A tryptophan on a helical segment stood out among the mostly strand and loop residues of the binding site on the target, a lipocalin-like domain-containing protein from Planctomycetales. The binder was a largely helical miniprotein of 86 residues. All structures were models, and the effect of each swap on binding was computed rather than measured.

Target sequence: MPTNPFVGAWKLLSSEMRTSAGEVLYPLGPDCAGSLLFDVTGVLSAHLMRPNRPMFASGDIVRGTDDEIKAAYQGYVAFWAKYKFDEAKRELTYVIDGSLFPNWVCHTNLRFYEFEGNRLTFRTPPFLMAGTELVGVLIWERVS

Starting binder sequence: DEDEDEDEDKPLSFEELKKLQEEYGFKLVAMLMHGGGPYDLLRDEGLDITNPEDRKKAYKYIKENPEKFPAFKAARKAVREFRKKQ

Here is the predicted structure of the unmutated complex.
Amino acid sequence: MPTNPFVGAWKLLSSEMRTSAGEVLYPLGPDCAGSLLFDVTGVLSAHLMRPNRPMFASGDIVRGTDDEIKAAYQGYVAFWAKYKFDEAKRELTYVIDGSLFPNWVCHTNLRFYEFEGNRLTFRTPPFLMAGTELVGVLIWERVS
Amino acid sequence: DEDEDEDEDKPLSFEELKKLQEEYGFKLVAMLMHGGGPYDLLRDEGLDITNPEDRKKAYKYIKENPEKFPAFKAARKAVREFRKKQ
């Protein structure tokens, strides 16, 4: 069996949306946070967040305002999935088993990947928003 | 609305893209990045988005099949509404 270079824990360095002209948006802010775990059994678990999401002013887990709840949801991406990778193509595919956004469940996602030192970069396939071609770019750093 | 189909191909400026992201939220953009283009649906149609020659065909297929790609359908609607406000 080939060595699995993904296994371990990774921290998020950047979450980017790039235009074909090289412009960069930061959907989770430039100082985003996140954790990605890959295990040997073929499971990944991902958490990505915008830092400094407003706390619930009440301090009560069930008494957030509508705006506080929306901001908490909108600033967080969380899912776990079964993954496989293809070294020749540098492709990772995963099928989502559970997700904060329920509409992702059961869908297969494709990421192009590149390892460089302690860094792992994922790129989405390109997609078109109006006439503008965009690519998502996630940059991770190994912690274990 | 048929008159808006030609406007859907007009590129967004960077400032327009920033306003769309602010107005329609991070989740709309994240849906386009992560969930709006399910790889499995394109592969089932023989479209390989990793191949640049198939990419235009894939974009056309997504545009022609809006019920299969609800995140892209929602994004196109958001762009149309945004452009009407300008």
């Amino acid at each position: 069996m080939p060595t699995n270079p993904f296994v371990g824990a990774w921290k998020l360095l950047s979450s980017e949306m790039r235009t074909s002209a090289g412009e960069v948006l930061y959907p989770l802010g430039p100082d985003c946070a996140g954790s990605l775990l890959f295990d040997v059994t073929g499971v990944l678990s991902a958490h990505l967040m915008r830092p400094n999401r407003p706390m619930f002013a009440s301090g009560d887990i069930v008494r957030g305002t509508d705006d506080e709840i929306k901001a908490a949801y909108q600033g967080y991406v969380a899912f776990w999935a079964k993954y496989k990778f293809d070294e020749a193509k540098r492709e990772l595919t995963y099928v989502i088993d559970g997700s904060l956004f329920p509409n992702w469940v059961c869908h297969t996602n494709l990421r192009f990947y590149e390892f460089e030192g302690n860094r792992l970069t994922f790129r989405t396939p390109p997609f078109l928003m109006a006439g503008t071609e965009l690519v998502g770019v996630l940059i991770w750093e190994r912690v274990s | 609305d048929e008159d808006e189909d030609e406007d859907e191909d007009k590129p967004l400026s960077f400032e327009e893209l920033k306003k769309l992201q602010e107005e329609y939220g991070f989740k709309l953009v994240a849906m386009l990045m992560h969930g709006g283009g399910p790889y499995d649906l394109l592969r089932d149609e023989g479209l390989d988005i990793t191949n640049p020659e198939d990419r235009k065909k894939a974009y056309k297929y997504i545009k022609e099949n809006p019920e299969k790609f609800p995140a892209f359908k929602a994004a196109r609607k958001a762009v149309r509404e945004f452009r009407k406000k300008q």

Each trial introduced swaps into the parent sequence, meaning the best binder found up to that point, and was compared with it.

Trial 1 combined L17P in helix 1 with V29Y and L32I in helix 2, and predicted binding was reduced. Binder Leu17 had packed against target Leu25 and Leu134, whereas proline only grazed Leu25. Tyr29 moved from target Met17 to Pro27, Ile32 lost target Phe127, and the binder shifted on the site. Proline may have disturbed the helix, although its effect was not isolated.

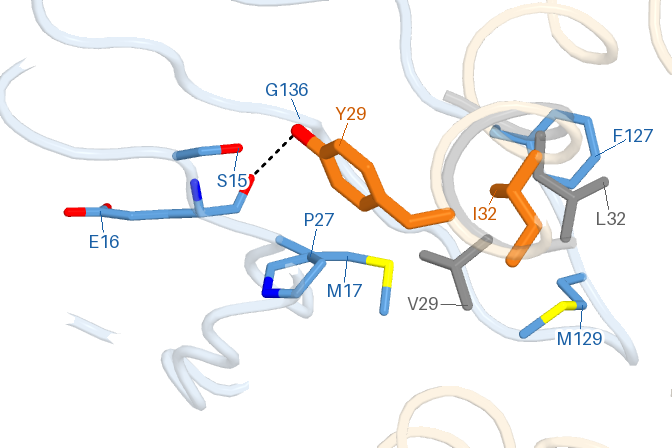
V29Y and L32I near target Met17, Pro27 and Phe127, with old side chains in gray, new ones in orange and target residues in blue. Only one of the repeated predictions is pictured each time, with dashes for its possible hydrogen bonds; only those that persist from model to model count as bonds in the text.

Trial 2 paired G35S in helix 2 with L42R in helix 3, and computed binding went up. Binder Leu42 had made no lasting contact, but arginine formed a salt bridge with target Glu91, despite the like charge of target Lys89 nearby. Ser35 merely brushed target Asn109. The salt bridge was a plausible, unproven source of the gain, and both swaps entered the parent sequence.

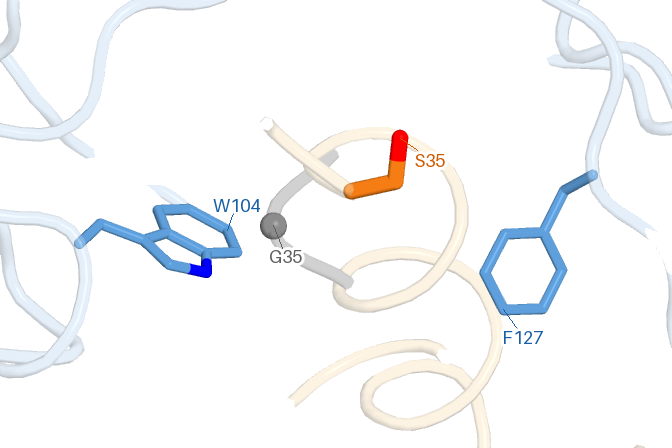
G35S with target Trp104 and Phe127.

Trial 3 made M31N alone, in helix 2, and the binder was predicted to bind more tightly. Methionine had scarcely reached target Trp104, while asparagine formed a hydrogen bond to it. A short amide apparently suited this tryptophan, whose ring NH can donate such a bond, better than a flexible nonpolar chain did. The swap was kept.

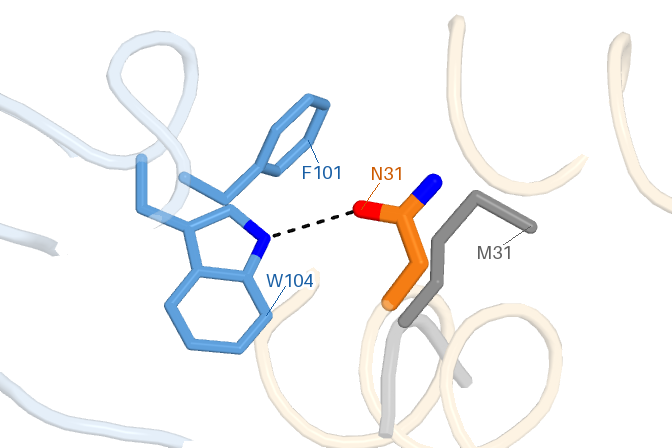
M31N beside target Phe101 and Trp104.

Trial 4 introduced F14H in helix 1, F26L in helix 2 and Y59W in helix 4, leaving predicted binding essentially unchanged. Binder His14 held target Glu23 and Leu25 but lost Val24. Leu26 still met target Leu28 and Val77, exchanging Pro27 for Gly75. Trp59 preserved the tyrosine's packing and its hydrogen bond to target Glu133, and added Pro126. The parent sequence was retained.

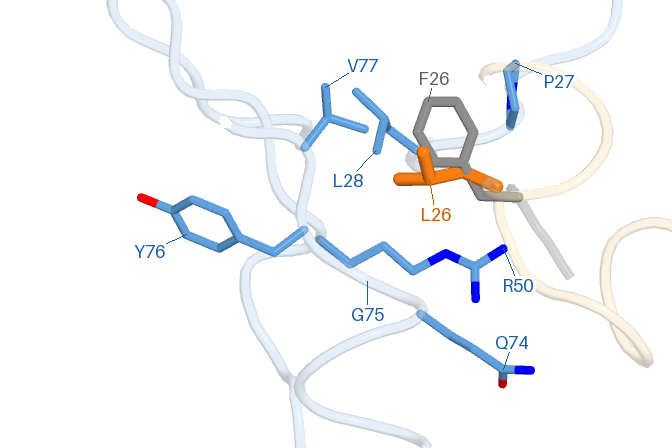
F26L among target Pro27, Leu28, Gly75 and Val77.

Trial 5 made E8D in the binder's N-terminal loop, and computed binding stayed level. Both acidic side chains only skimmed target Ala130 and Gly131, so shortening the chain presumably mattered little. The swap was not adopted.

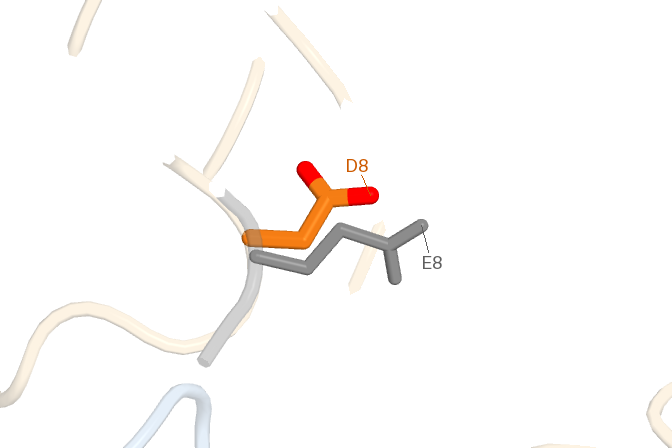
E8D, with no target residue close enough to be drawn.

Trial 6 joined A30F in helix 2 to K63R in helix 4, with no appreciable change in predicted binding. Binder Ala30 had touched only target Trp104, whereas phenylalanine also reached Pro27, Leu28, Leu48 and Val77. Neither residue at position 63 engaged the target steadily. The contacts did not explain why the broader packing brought no benefit, and neither swap was kept.

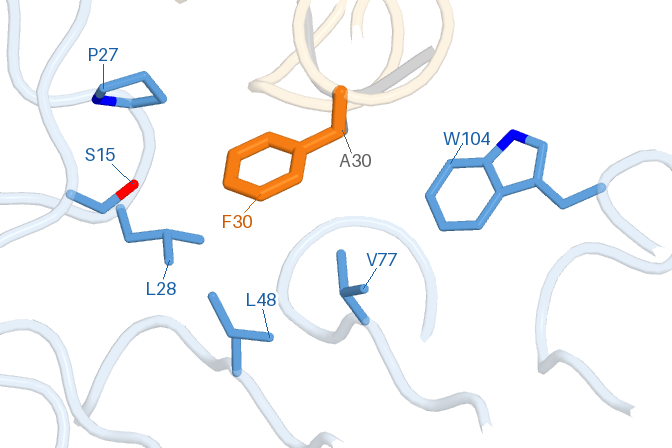
A30F with target Pro27, Leu28, Leu48, Val77 and Trp104.

Trial 7 tested F72M in helix 5, and predicted binding was reduced. Binder Phe72 had rested on target Phe127, while methionine lay against Leu128 instead. Binder Tyr59 also lost Phe127, and binder Leu12 lost its contacts with target Met129 and Thr132. The rigid ring may have helped organize the binder around this target loop, and it remained in the parent sequence.

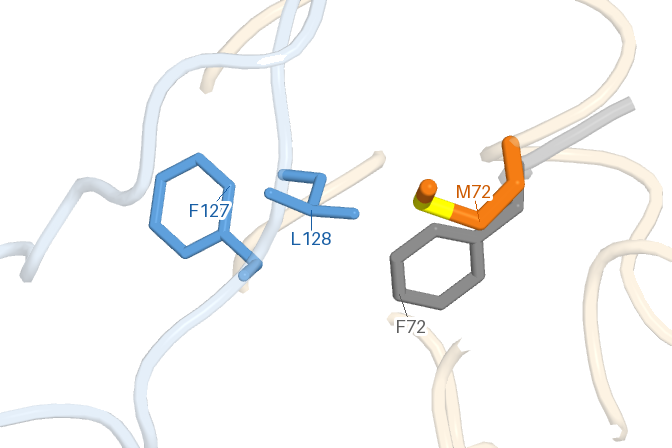
F72M next to target Phe127 and Leu128.

Trial 8 made K10E in the N-terminal loop, and predicted binding was about the same. A backbone-to-backbone hydrogen bond from binder Lys10 to target Gly131 gave way to a faint contact with Ala130. Neither that bond nor the sign of the charge seemed decisive, and lysine stayed.

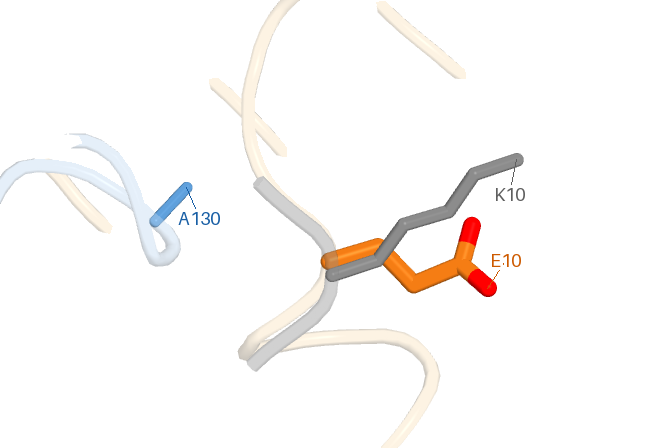
K10E near target Ala130.

Trial 9 combined P11H in the same loop with F26A in helix 2, a pair that was expected to hurt binding. Binder His11 replaced packing on target Gly131 with a hydrogen bond to Thr132, while binder Leu12 lost its own bond to that threonine. Ala26 kept target Pro27 and Leu28 but no longer reached Val77. Either the rearranged loop or the smaller side chain could have been responsible, and both swaps were dropped.

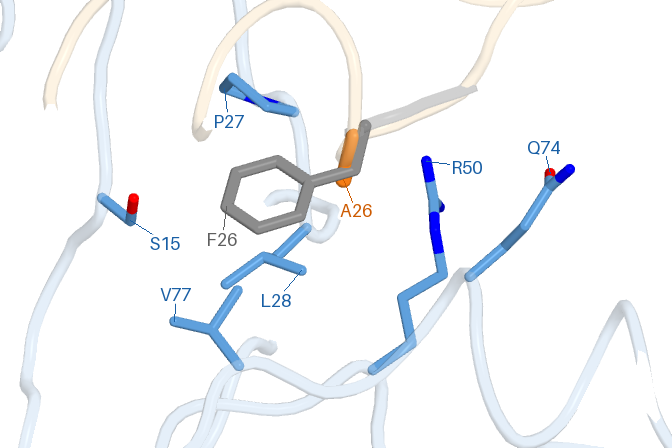
F26A with target Pro27, Leu28 and Val77.

Trial 10 introduced F14Y, S35N and Y59D, in helices 1, 2 and 4, and computed binding went down sharply. Binder Tyr14 traded packing on target Val24 for a hydrogen bond to its backbone, and position 35 remained marginal. Asp59 gave up the tyrosine's packing on target Phe127, Leu128 and Glu133, along with the hydrogen bond to Glu133. Replacing a ring with a negative charge near that glutamate was the likeliest cause, and the set was discarded.

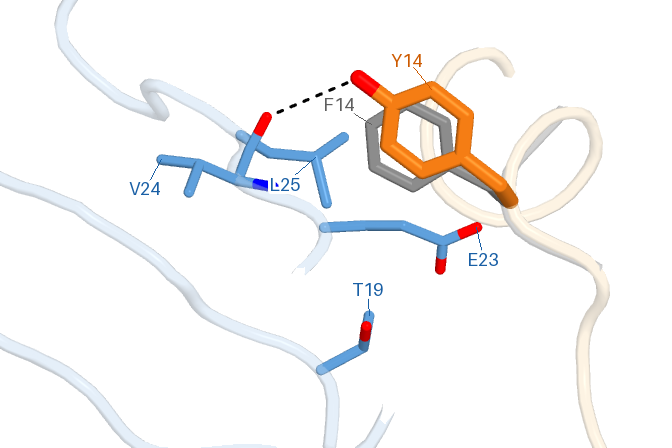
F14Y beside target Glu23, Val24 and Leu25.

Trial 11 made D9Q in the N-terminal loop with F26Y and V29M in helix 2, and predicted binding was largely unchanged. Binder Gln9 lost an already faint contact, and Tyr26 packed as phenylalanine had. Met29 extended beyond target Met17 to Met129 and Leu134, but binder Leu12 and Leu17 lost those two partners, respectively. The gains and losses may have cancelled, and the parent sequence stood.

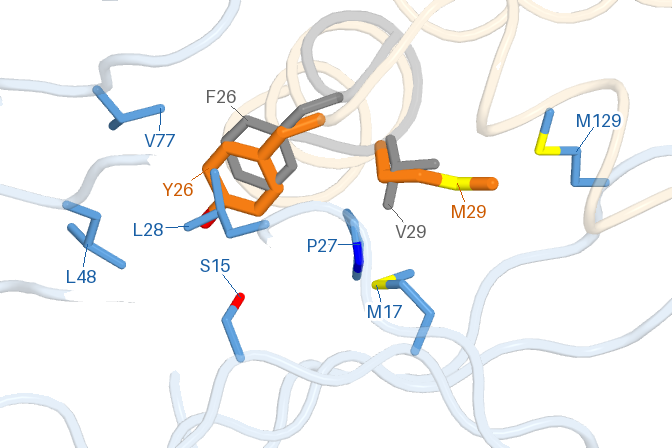
F26Y and V29M with target Met17, Pro27, Leu28, Val77 and Met129.

Trial 12 combined Q21L in helix 1 with F26P and A30F in helix 2, and predicted binding was improved. Binder Leu21 surrendered a hydrogen bond to the backbone of target Tyr26 and packing on Pro27. Pro26 kept target Pro27 and Leu28 and added Arg50 and Gln74, leaving Val77 to Phe30, which also covered Leu28 and Trp104. Because A30F had brought no gain alongside Phe26 in trial 6, the ring may have needed a smaller neighbor. All three swaps were carried forward.

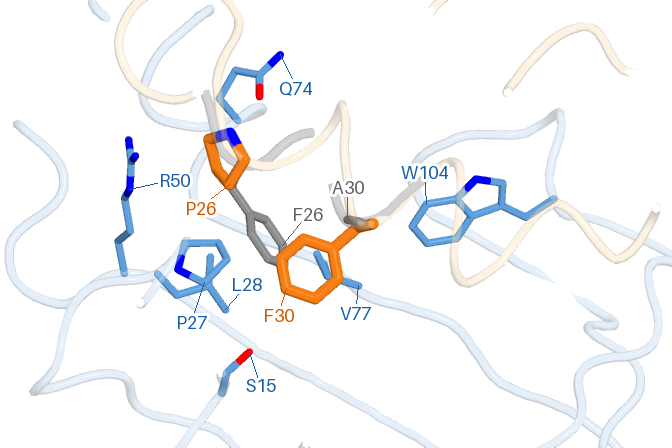
F26P and A30F among target Pro27, Leu28, Arg50, Gln74, Val77 and Trp104.

Trial 13 made the single swap F30N, and the binder was predicted to bind much more weakly. Asparagine kept target Trp104 but lost Leu28 and Val77, and the backbone hydrogen bond from binder Lys27 to target Gln74 disappeared. A small polar group evidently could not replace the ring on this hydrophobic patch, so Phe30 stayed.

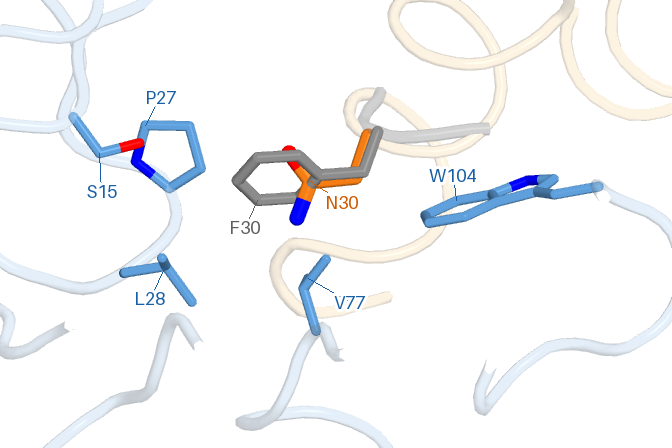
F30N with target Leu28, Val77 and Trp104.

Trial 14 tested P11S in the N-terminal loop, and computed binding held steady. Serine formed a hydrogen bond to the backbone of target Gly131, where proline had packed, and binder Leu12 moved its backbone bond from target Thr132 to Ala130. The loop appeared to have comparable alternative arrangements, and the swap was set aside.

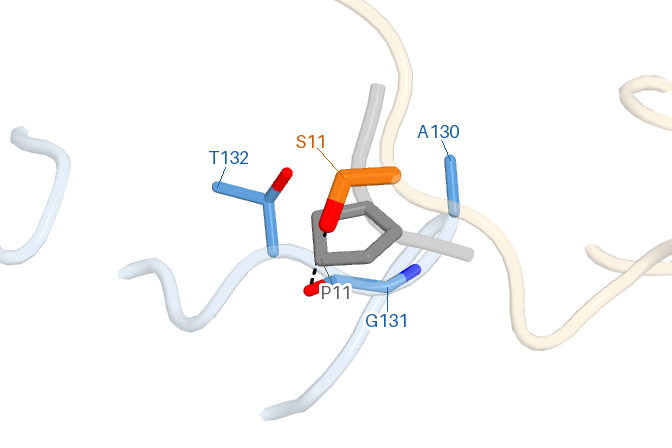
P11S beside target Ala130, Gly131 and Thr132.

Trial 15 introduced K27R, Y59I and F72I, in helices 2, 4 and 5, and computed binding went down. Binder Lys27 had formed hydrogen bonds to the backbone of target Tyr73 and Tyr76, whereas arginine only packed on Tyr73 and Gln74. Ile59 lost target Phe127, and Ile72 lost a faint contact with Leu128. The bulkier guanidinium may have fitted poorly among the backbone carbonyls, but two aromatic rings were removed at the same time. None of the swaps was kept.

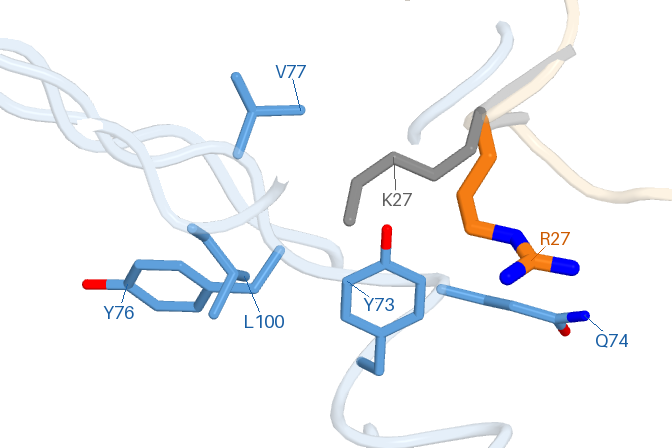
K27R with target Tyr73, Gln74, Tyr76 and Val77.

Trial 16 made K18E in helix 1 with L28I and V29F in helix 2, and the combination was expected to help binding. Binder position 18 still packed on target Leu25, and position 28 still only grazed Met129. Phe29 added target Leu25, Met129 and Leu134 to the valine's Met17 and Pro27, while binder Leu12 and Leu17 regained Met129 and Leu134, respectively. Fuller occupation of this nonpolar pocket probably accounted for the gain, and all three swaps joined the parent sequence.

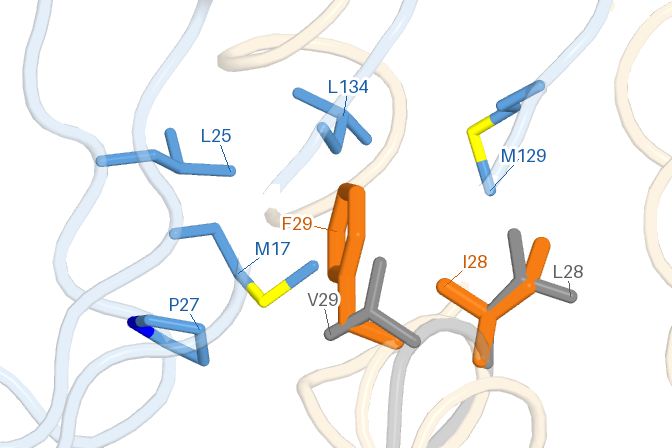
V29F and L28I with target Met17, Leu25, Pro27, Met129 and Leu134.

Trial 17 combined L17Y and L21V in helix 1 with H34Y in helix 2, and predicted binding was reduced. Binder Tyr17 left target Leu134 and bonded to Met129 and Thr132, which binder Leu12 lost. Val21 fell away from target Leu25 and Pro27. Tyr34 still packed on target Phe79, Tyr94 and Trp104, but lacked the histidine's hydrogen bond to Tyr94 and moved its backbone bond from His107 to Asn109. Any of these losses could have contributed, and the set was dropped.

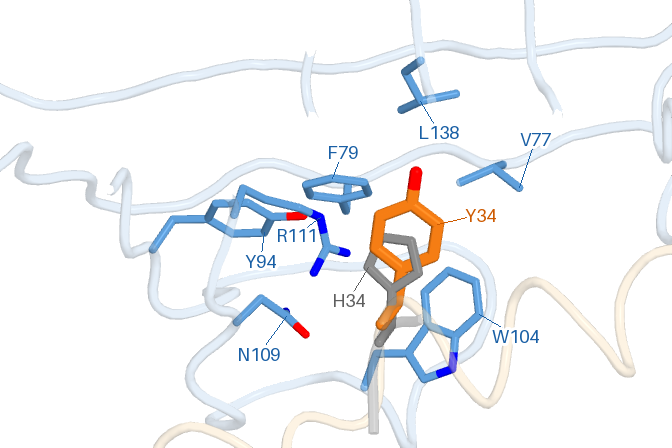
H34Y among target Phe79, Tyr94, Trp104 and Asn109.

Trial 18 made L12N in the N-terminal loop, F29W in helix 2 and R55T in helix 4, and weaker binding was predicted. Binder Asn12 gained hydrogen bonds but lost packing on target Met129. Trp29 left target Leu25 and Met129 for Phe127, Val135 and Gly136, perhaps because the indole was too large for the same fit. Thr55 lost the arginine's packing on target Pro126 and its salt bridge with Glu133. These effects were not separated, and the parent sequence was retained.

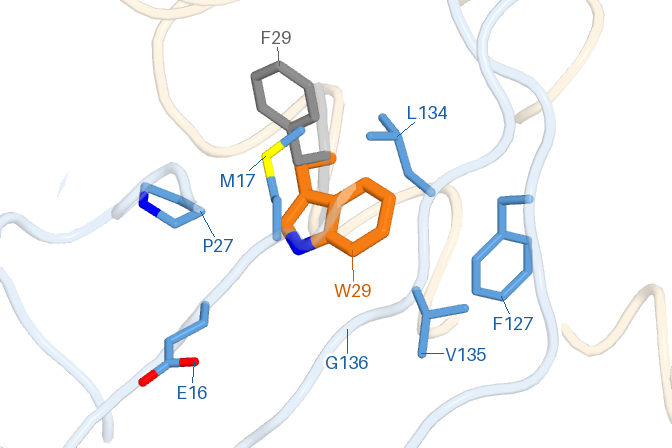
F29W with target Met17, Pro27, Phe127, Leu134, Val135 and Gly136.

Trial 19 paired F29N in helix 2 with R83Y in helix 5, and predicted binding was greatly reduced. Binder Asn29 made no stable contact with the pocket that phenylalanine had filled, and binder Leu12, Leu17 and Leu21 each lost a nonpolar partner there. Arg83 had only brushed target Ala130, which tyrosine did not hold, so the vacated pocket was the more probable cause. Neither swap was kept.

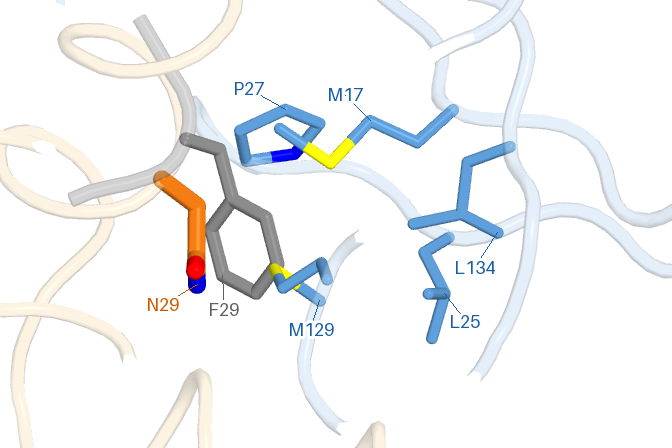
F29N with target Met17, Leu25, Pro27, Met129 and Leu134.

The best design overall came from trial 16 and carried K18E, Q21L, F26P, L28I, V29F, A30F, M31N, G35S and L42R. It was predicted to bind far better than the starting design, and its interface was modelled with confidence.

Final binder sequence: DEDEDEDEDKPLSFEELEKLLEEYGPKIFFNLMHSGGPYDLRRDEGLDITNPEDRKKAYKYIKENPEKFPAFKAARKAVREFRKKQ

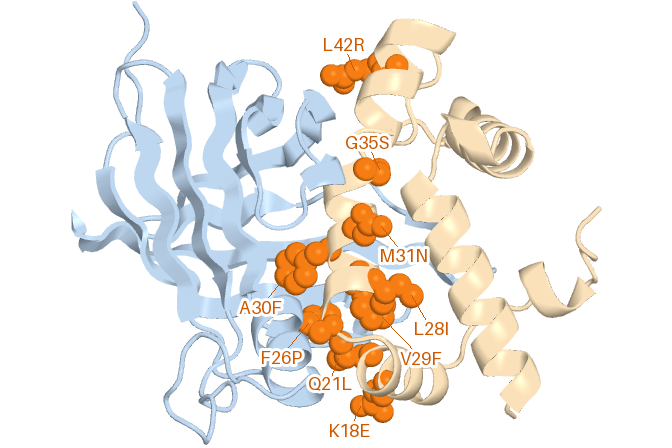
The final complex, with the target in pale blue, the binder in pale orange and side chains that differed from the start as orange spheres.

The predictions favored an interface centered on binder helix 2, with two phenylalanines on neighboring hydrophobic surfaces. Phe29 suited the pocket of target Met17, Leu25, Pro27, Met129 and Leu134, bordered by binder leucines at 12, 17 and 21. Phe30 covered target Leu28, Val77 and Trp104, with a compact proline beside it at 26. Around this core, the favored binder had well-placed polar groups: Asn31 for target Trp104, His34 for Tyr94, Lys27 for the backbone of Tyr73 and Tyr76, and arginines at 42 and 55 for Glu91 and Glu133. Aromatic residues at binder positions 59 and 72 were preferred against the target loop bearing Phe127 and Leu128, while binder positions 8 to 11 tolerated several swaps.

The predictions argued most strongly against small polar residues at binder positions 29 and 30 and an acid at 59. They also disfavored methionine at 72 and, less certainly, proline at 17 and rings larger than phenylalanine at 29. Only the preferences at 30, 31 and 72 rested on single swaps, and the others were inferred from combinations and modelled contacts.